Q: What surface of the target does the binder cover?

A: It covers the N-terminal end and a neighbouring helix of a transglutaminase superfamily protein from Actinomycetes, a surface that mixes nonpolar side chains with arginines. All structures and outcomes here are predictions, and experiments might show otherwise.

Q: The target, possibly one domain of the full protein, is: MNLFRVAVLVLRCRTRSTEELFGQAAATPVARRTPAQPAATSVRRARAVQRLLCGFHNPLRENAVVALALRATGHPADLVVGCEPVPISGGRRLFSWLEVAGRTEGTTLPAPAFYPELWRFPAS

The starting design, an 85-residue minibinder, is: SSRKPIKIAVRLFLKLLENDDIDEESFDDDDDDDDDAQFLYFFNKLYKAAKTPEEKEALKLLSSRFVRALFEGGFSFEEEEEEEQ

In silico complex, binder last:
């Protein structure tokens, strides 16, 4: 994974809203590159770069940027957004993860088993 | 507090990006990308743009943390290391 390309992407995304990033996830194709490393490694490294440069903020936003970074480096990453199945105090929290070649990435939980899918921004 | 040097380095990076001094297409290498060469190019440009000793120190810290992210797997290492014995 080209970490400099990821750093540039992360910094250019830093002023964009979550909605703008979702719009990019809907419109951004996978770059025509062969990934140099497995998707799980690329997710961890892209997340590390984002947290180093921008700090930790919103997981939905973070996973949107990581999905764009994976696509920029040749991974066909879908951004998936789900919600809590049982609302607490009248609200539902959104959760997100990545799916690359049918594998769930970007979460320590088996997120598809716990969070009904609301939205998907496919790689293409 | 602990993020002040990183924020200084990020500001320099953003300044270079806004001035269009970095051509993203020049980083579009083949499958055999040389991450070390691109890493050196990146930090050389930032280091030349830095004008104060504080800025140069901030860039050295950023450079060190990029190497850790590359080889050690990221920020969870730092948080977990502080909690583990």
């Amino acid at each position: 994974m080209n970490l400099f390309r990821v750093a540039v992407l992360v910094l250019r995304c830093r002023t964009r809203s979550t909605e703008e990033l979702f719009g990019q996830a809907a419109a951004t194709p996978v770059a025509r590159r062969t990934p140099a490393q497995p998707a799980a490694t690329s997710v961890r490294r892209a997340r590390a770069v984002q947290r180093l440069l921008c700090g930790f903020h919103n997981p939905l936003r973070e996973n949107a940027v990581v999905a764009l970074a994976l696509r920029a480096t040749g991974h066909p990453a879908d951004l998936v957004v789900g919600c809590e199945p049982v609302p607490i105090s009248g609200g539902r929290r959104l959760f997100s993860w990545l799916e690359v070649a049918g594998r769930t990435e970007g979460t320590t939980l088996p997120a598809p088993a716990f969070y009904p899918e609301l939205w998907r921004f496919p790689a293409s | 507090s602990s993020r002040k040097p990183i924020k200084i380095a990020v500001r320099l990076f953003l300044k270079l990006l806004e001035n269009d001094d970095i051509d993203e297409e020049s980083f579009d290498d083949d499958d055999d990308d040389d991450d070390d060469a691109q890493f050196l190019y990146f930090f050389n440009k930032l280091y030349k743009a830095a004008k104060t000793p504080e800025e140069k120190e901030a860039l050295k810290l950023l450079s060190s943390r990029f190497v850790r992210a590359l080889f050690e797997g990221g920020f969870s290492f730092e948080e977990e290391e502080e909690e583990e014995q």

Taking that as the reference until a variant outperforms it, what does F77P do in binder helix 4?

A: It brings a predicted gain and becomes the reference. The starting design has no reliable placement on the target, whereas this variant has one. P77 makes no lasting target contact, so its contacts do not explain the gain.

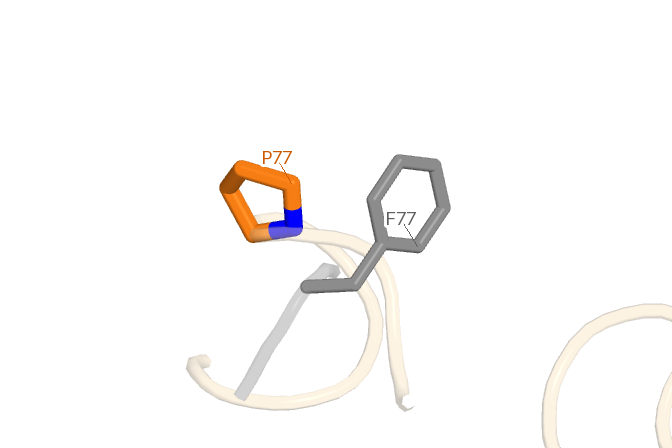
F77P, with the old binder laid onto the new pose: the old side chain is gray, the new one orange, and target residues, blue in other close-ups, are too distant to appear. Dashes in these pictures mark polar contacts in a single prediction; a bond that most other predictions lack is treated as absent in the text.

Q: What about L62I+E83D, in helices 3 and 4?

A: Predicted binding is reduced, so the reference stays. Binder L62 rests against target L52, and binder E83 against target R51, while the variant cannot be placed reliably. Altered branching or a shorter acid could disturb that packing, but the effects cannot be separated.

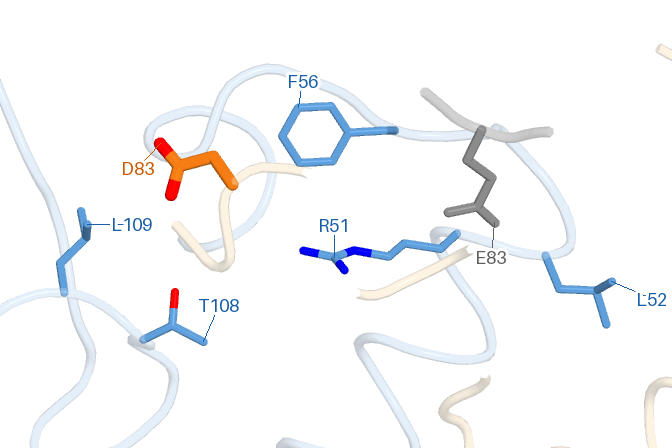
E83D, with the variant laid onto the earlier pose, near target R51, L52 and F56.

Q: And R3H, in helix 1?

A: It underperforms in silico and is dropped. Binder R3 hydrogen-bonds to the backbone of target L52 and L53; with histidine, no dependable pose emerges. The shorter side chain probably cannot reach those backbone groups.

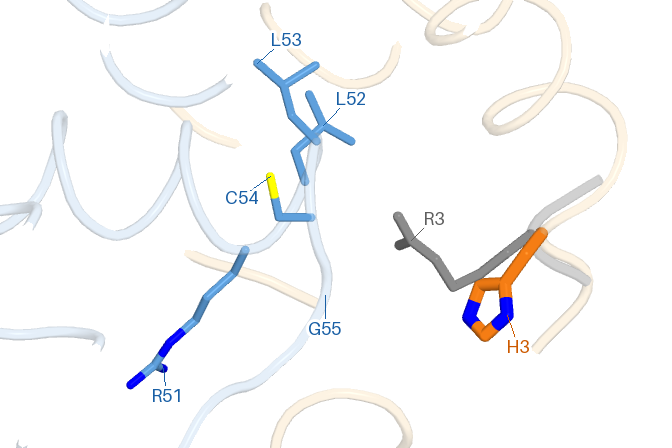
R3H beside target R51 through G55.

Q: How does R3Y compare with the reference?

A: This is also a predicted loss, and arginine stays. Placement is again uncertain. Tyrosine's rigid ring and single hydroxyl seem a poor substitute for a flexible arginine donating hydrogen bonds to both target leucines.

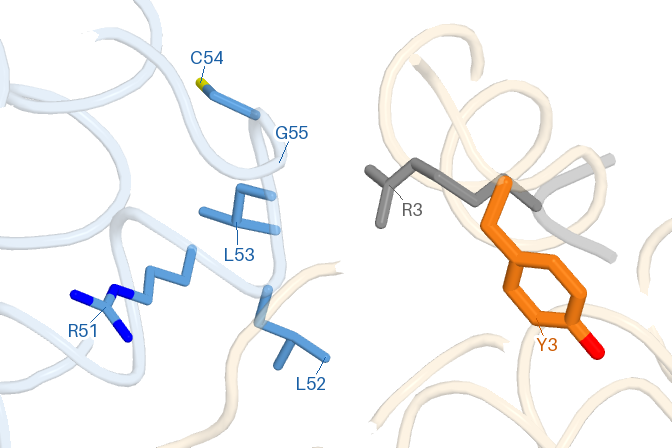
R3Y beside target R51 through G55.

Q: What happens with Q38H, in helix 2?

A: Predicted binding is essentially unchanged, and the mutation is not kept. Glutamine and histidine both just graze target N2. Binder F75 loses its packing against target R51, without evident cost.

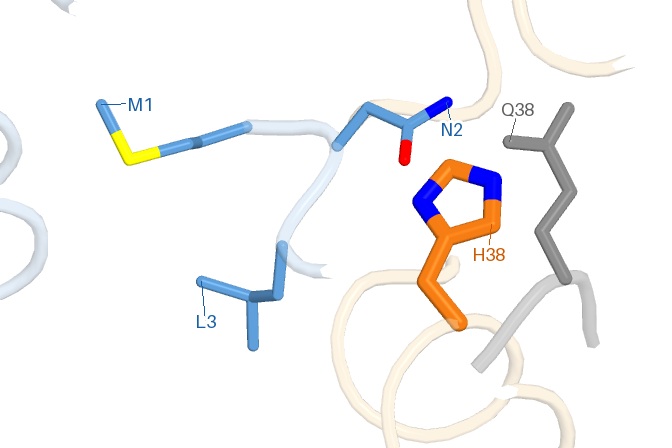
Q38H near target M1, N2 and L3.

Q: And F13L+D28E, in helix 1 and the following loop?

A: The pair underperforms in silico and is discarded. Binder F13 lies against target F4, A7, V8 and L11, while binder D28 forms salt bridges with target R5 and R33. The variant has no trustworthy pose, perhaps because leucine covers less surface or glutamate misplaces the charge.

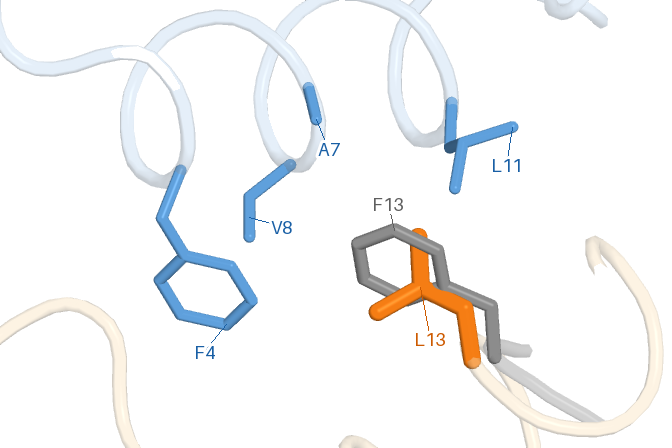
F13L facing target F4, A7, V8 and L11.

Q: What does R3V+F66P+F71W do?

A: It causes a large predicted loss, so the reference stands. The variant has no reliable placement. Valine cannot make binder R3's side-chain hydrogen bonds. Proline removes the ring that meets target V49 and L52, and may break binder helix 3. Tryptophan adds bulk where F71 only brushes target R45. No single mutation can be blamed.

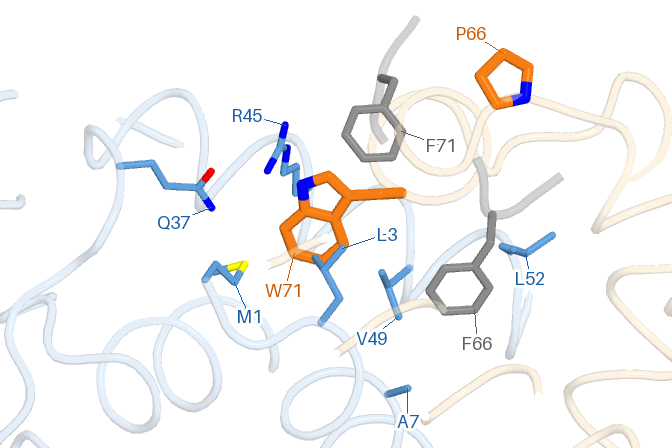
F71W and F66P, with the variant laid onto the earlier pose, near target L3, R45, V49 and L52.

Q: What about A69I, in helix 3?

A: It gives a large predicted gain and is carried forward. Alanine hardly reaches target R44 and A48, whereas isoleucine nestles among target L3, R45, A48 and V49. The larger nonpolar side chain probably fills space left empty between the target helices. Elsewhere, binder L17 picks up target L11, and binder I22 leaves target F4.

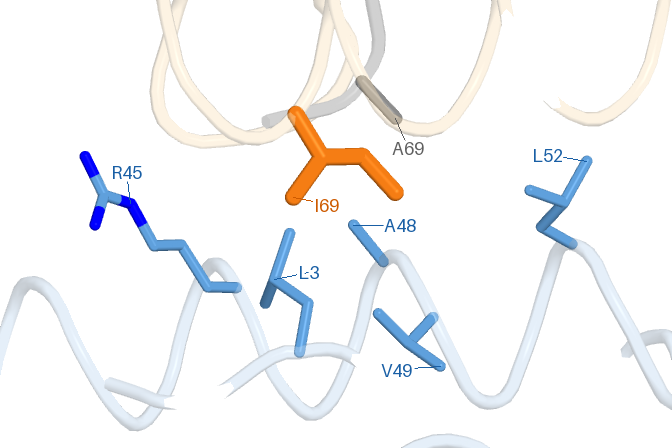
A69I among target L3, R45, A48, V49 and L52.

Q: And the charge reversal E72R, in the same helix?

A: It is roughly neutral in silico and is not adopted. Neither side chain holds a contact with the target, which may be why the charge matters little.

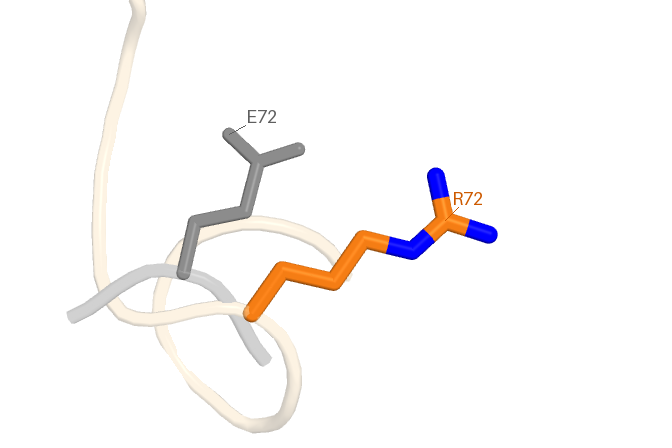
E72R, with no target residue close enough to draw.

Q: How does D35N, in helix 2, fare?

A: Predicted binding is improved, making this the reference. Aspartate only skims target N2, but asparagine hydrogen-bonds to the backbone of target M1 and L3. Its amide can donate hydrogen bonds as well as accept them, which plausibly suits exposed backbone. Binder E18 also gains a salt bridge to target R14, and binder Q38 settles against target F4.

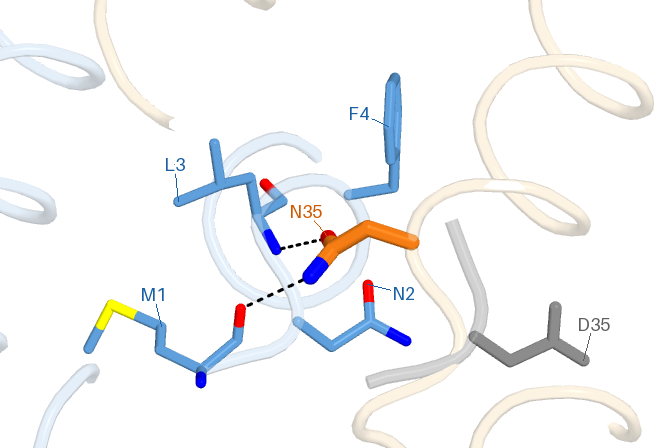
D35N, with the old binder laid onto the new pose, beside target M1 through F4.

Q: What about F13L+D33E+E84D?

A: Predicted binding stays about level, and the reference holds. Binder position 13 keeps target L11 but loses A7 and V8. In helix 2, E33 lacks D33's hydrogen bond to the target M1 backbone. In the binder's tail, D84 turns a faint contact with target F56 into packing and a hydrogen bond to its backbone. These changes may offset one another. Tolerance of F13L here casts some suspicion on the earlier D28E, though the backgrounds differ.

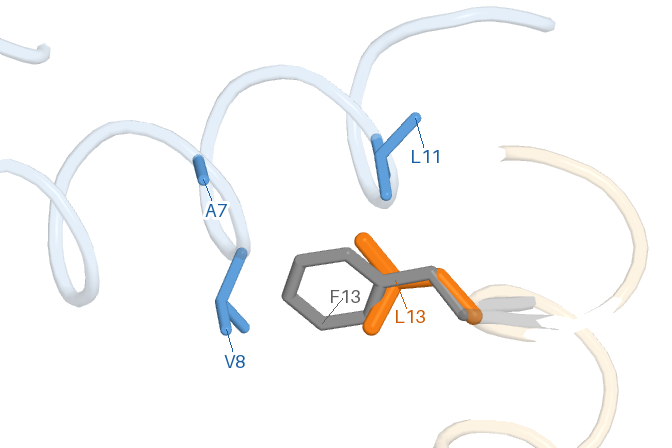
F13L facing target A7, V8 and L11.

Q: And F13K+L17Y, both in helix 1?

A: This variant underperforms badly in silico and is dropped. Binder F13 and L17 together cover target A7, V8 and L11, and no convincing pose survives their replacement. Lysine would put a charge on that nonpolar patch, and tyrosine may crowd it.

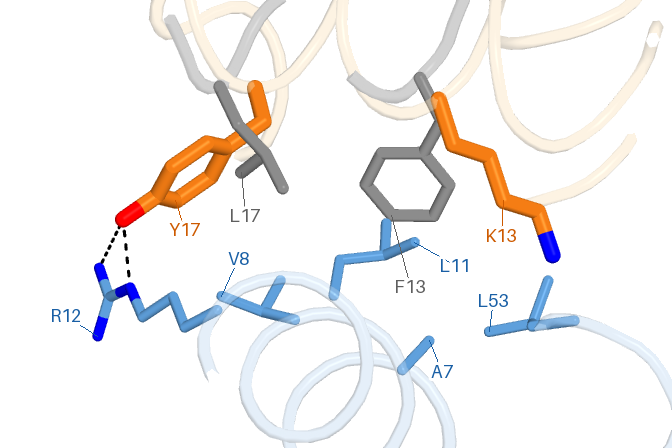
F13K and L17Y near target A7, V8, L11, R12 and L53.

Q: What does L17I do alone?

A: There is no clear predicted change, so leucine stays. Both isomers lie against target V8 and L11, suggesting that either aliphatic shape fits. A new backbone hydrogen bond between binder D32 and target N2 brings no evident benefit.

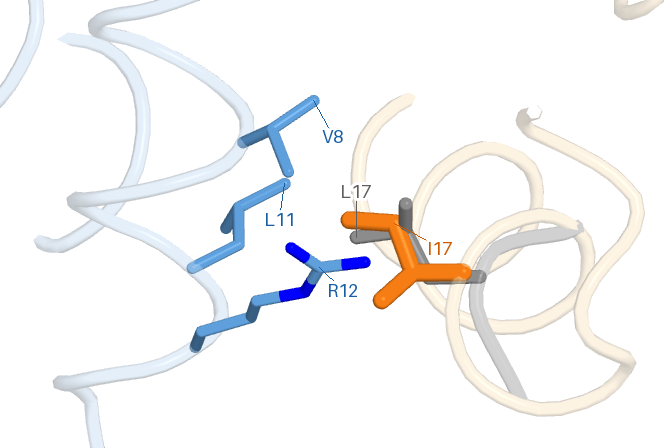
L17I beside target V8, L11 and R12.

Q: How about V10T+Q38S, in helices 1 and 2?

A: The pair outperforms the reference in silico and replaces it. Threonine retains valine's contact with target L53. Serine stays against target F4 and adds a hydrogen bond to target N2, a plausible contributor, although it is not tested alone. Binder I22 gains a backbone hydrogen bond to target R12, and binder E24 switches its salt bridge from target R12 to R5. Binder F13 and E18 lose target V8 and R14, respectively.

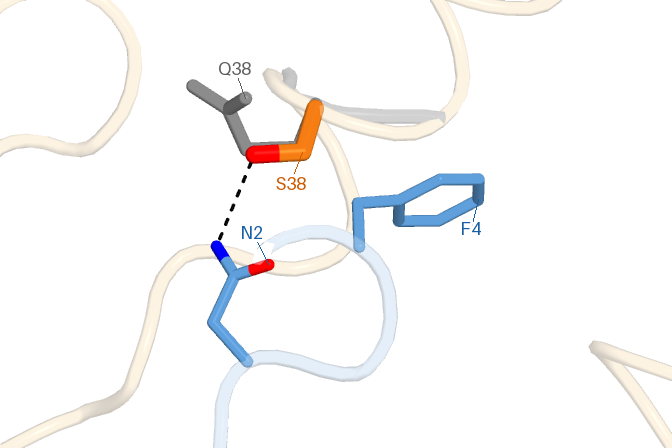
Q38S next to target N2 and F4.

Q: And L70I, in helix 3?

A: Predicted binding is about the same, and the mutation is left out. Both residues touch target L3 and hydrogen-bond to target R45 through their own backbone, an interaction that needs no particular side chain.

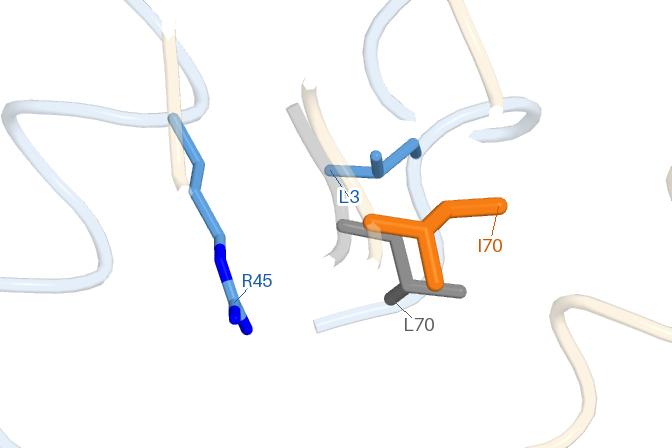
L70I near target L3 and R45.

Q: What comes of F27L+D34A+F42I, in helix 2 and the loop before it?

A: A predicted gain follows, and all three are kept. Binder F27 lies against target N2, F4 and R5; L27 still covers F4 and R5, while its backbone hydrogen-bonds to N2 and R5. Binder A34 loses a backbone hydrogen bond to target N2, and binder I42 keeps target F4 but loses V8.

Binder E18, E24 and D28 gain salt bridges to target R14, R12 and R33, respectively. Meanwhile, binder L14, I22 and E24 lose their links to target L11, R12 and R5. The smaller side chains may let the acidic loop settle better, but the credit belongs to the set.

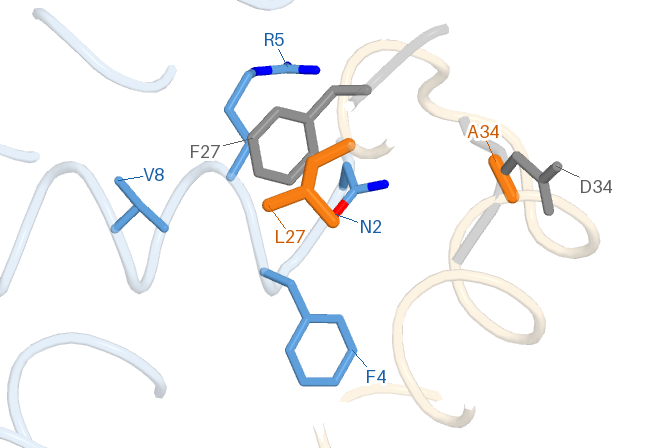
F27L and D34A near target N2, F4, R5 and V8.

Q: What about E24Y+L62M+G73E, in helix 3 and two loops?

A: Predicted binding is sharply reduced, and the variant is rejected. Binder E24 lies against target V8 and pairs with target R12, whereas tyrosine makes only glancing contacts. Binder position 62 moves from target L52 to L53, and position 73 still just brushes target R44. Binder T10, E18 and L27 also lose their links to target L53, R14 and N2, respectively. Losing the acid at 24 is a plausible cause, but it is not isolated.

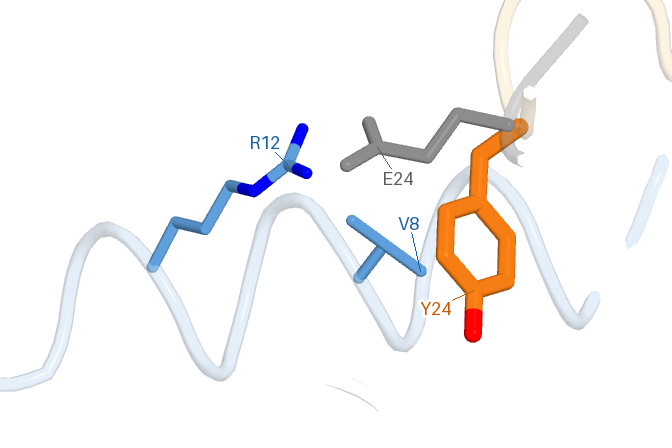
E24Y beside target V8 and R12.

Q: And E83I+E84Y, near the binder's C terminus?

A: The variant roughly ties in silico, leaving the reference in place. Position 83 trades faint contacts with target R51 and F56 for one with L52. Binder E84's salt bridge to target R51 and contact with F56 give way to tyrosine packing against target R51 and G55, which may compensate.

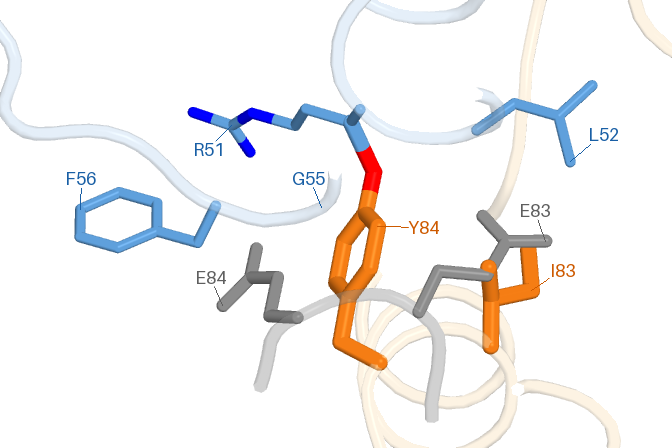
E84Y and E83I near target R51, L52, G55 and F56.

Q: What does L27D do, in the loop after helix 1?

A: It produces a large predicted loss and is not kept. Leucine covers target F4 and R5, with its backbone bonded to target N2 and R5; aspartate holds no lasting contact. The binder shifts: its F13 and I22 reach target F4 and its L14 reaches target L11, but its T10, E18 and D28 lose target L53, R14 and R5, respectively. Since phenylalanine and leucine both pack here, this position appears to need a nonpolar side chain despite the nearby arginine.

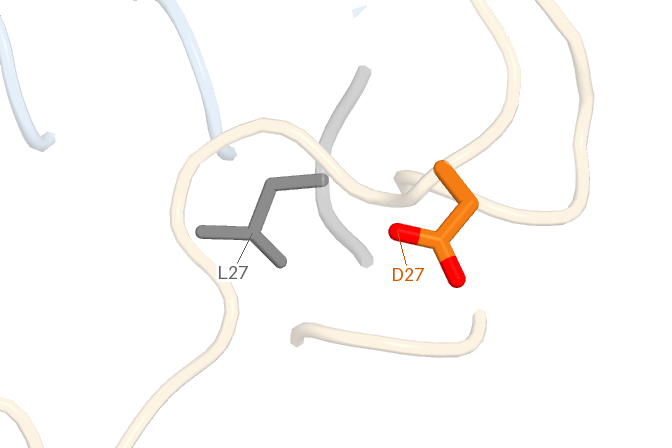
L27D, with the old binder laid onto the new pose and no target residue close enough to draw.

Q: Which design is best overall?

A: It is the one carrying V10T+F27L+D34A+D35N+Q38S+F42I+A69I+F77P, which far outperforms the start in silico and has a confidently predicted interface.

Its sequence is: SSRKPIKIATRLFLKLLENDDIDEESLDDDDDDANDASFLYIFNKLYKAAKTPEEKEALKLLSSRFVRILFEGGFSPEEEEEEEQ

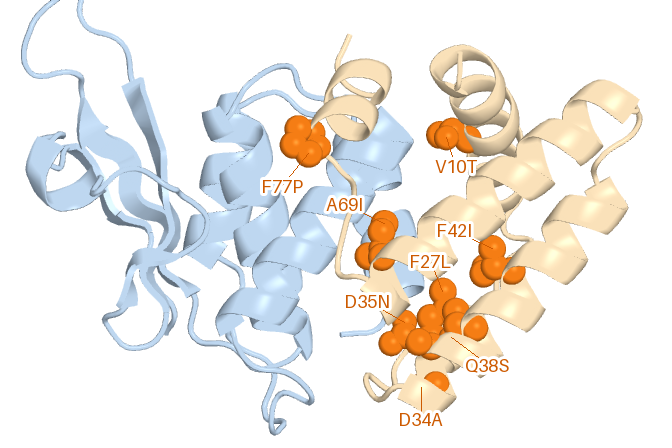
The whole final complex, with the target pale blue, the binder pale orange and side chains that differ from the start as orange spheres.

Q: What does this target want from a binder?

A: The predictions favor a nonpolar centre. Binder F13 and an aliphatic residue at 17 cover target A7, V8 and L11. Binder L27, F39, I42 and F43 gather around target F4. Binder L62, F66, I69 and L70 cover target L3, A48, V49 and L52, with isoleucine at 69 strongly preferred to alanine.

Around that centre, they favor matched polar groups: asparagine at binder 35 for the target's N-terminal backbone, possibly serine at 38 for target N2, and acids at 18, 24, 28 and 30 for target R14, R12, R33 and R5. Arginine at binder 3 is preferred to the replacements tried, although it is not among the final contacts. Binder positions 72, 83 and 84 appear more tolerant.

The predictions argue against aspartate at binder 27 and, less certainly because these mutations come in combinations, against charge at 13, a bulky ring at 17, proline at 66 and removing the acid at 24.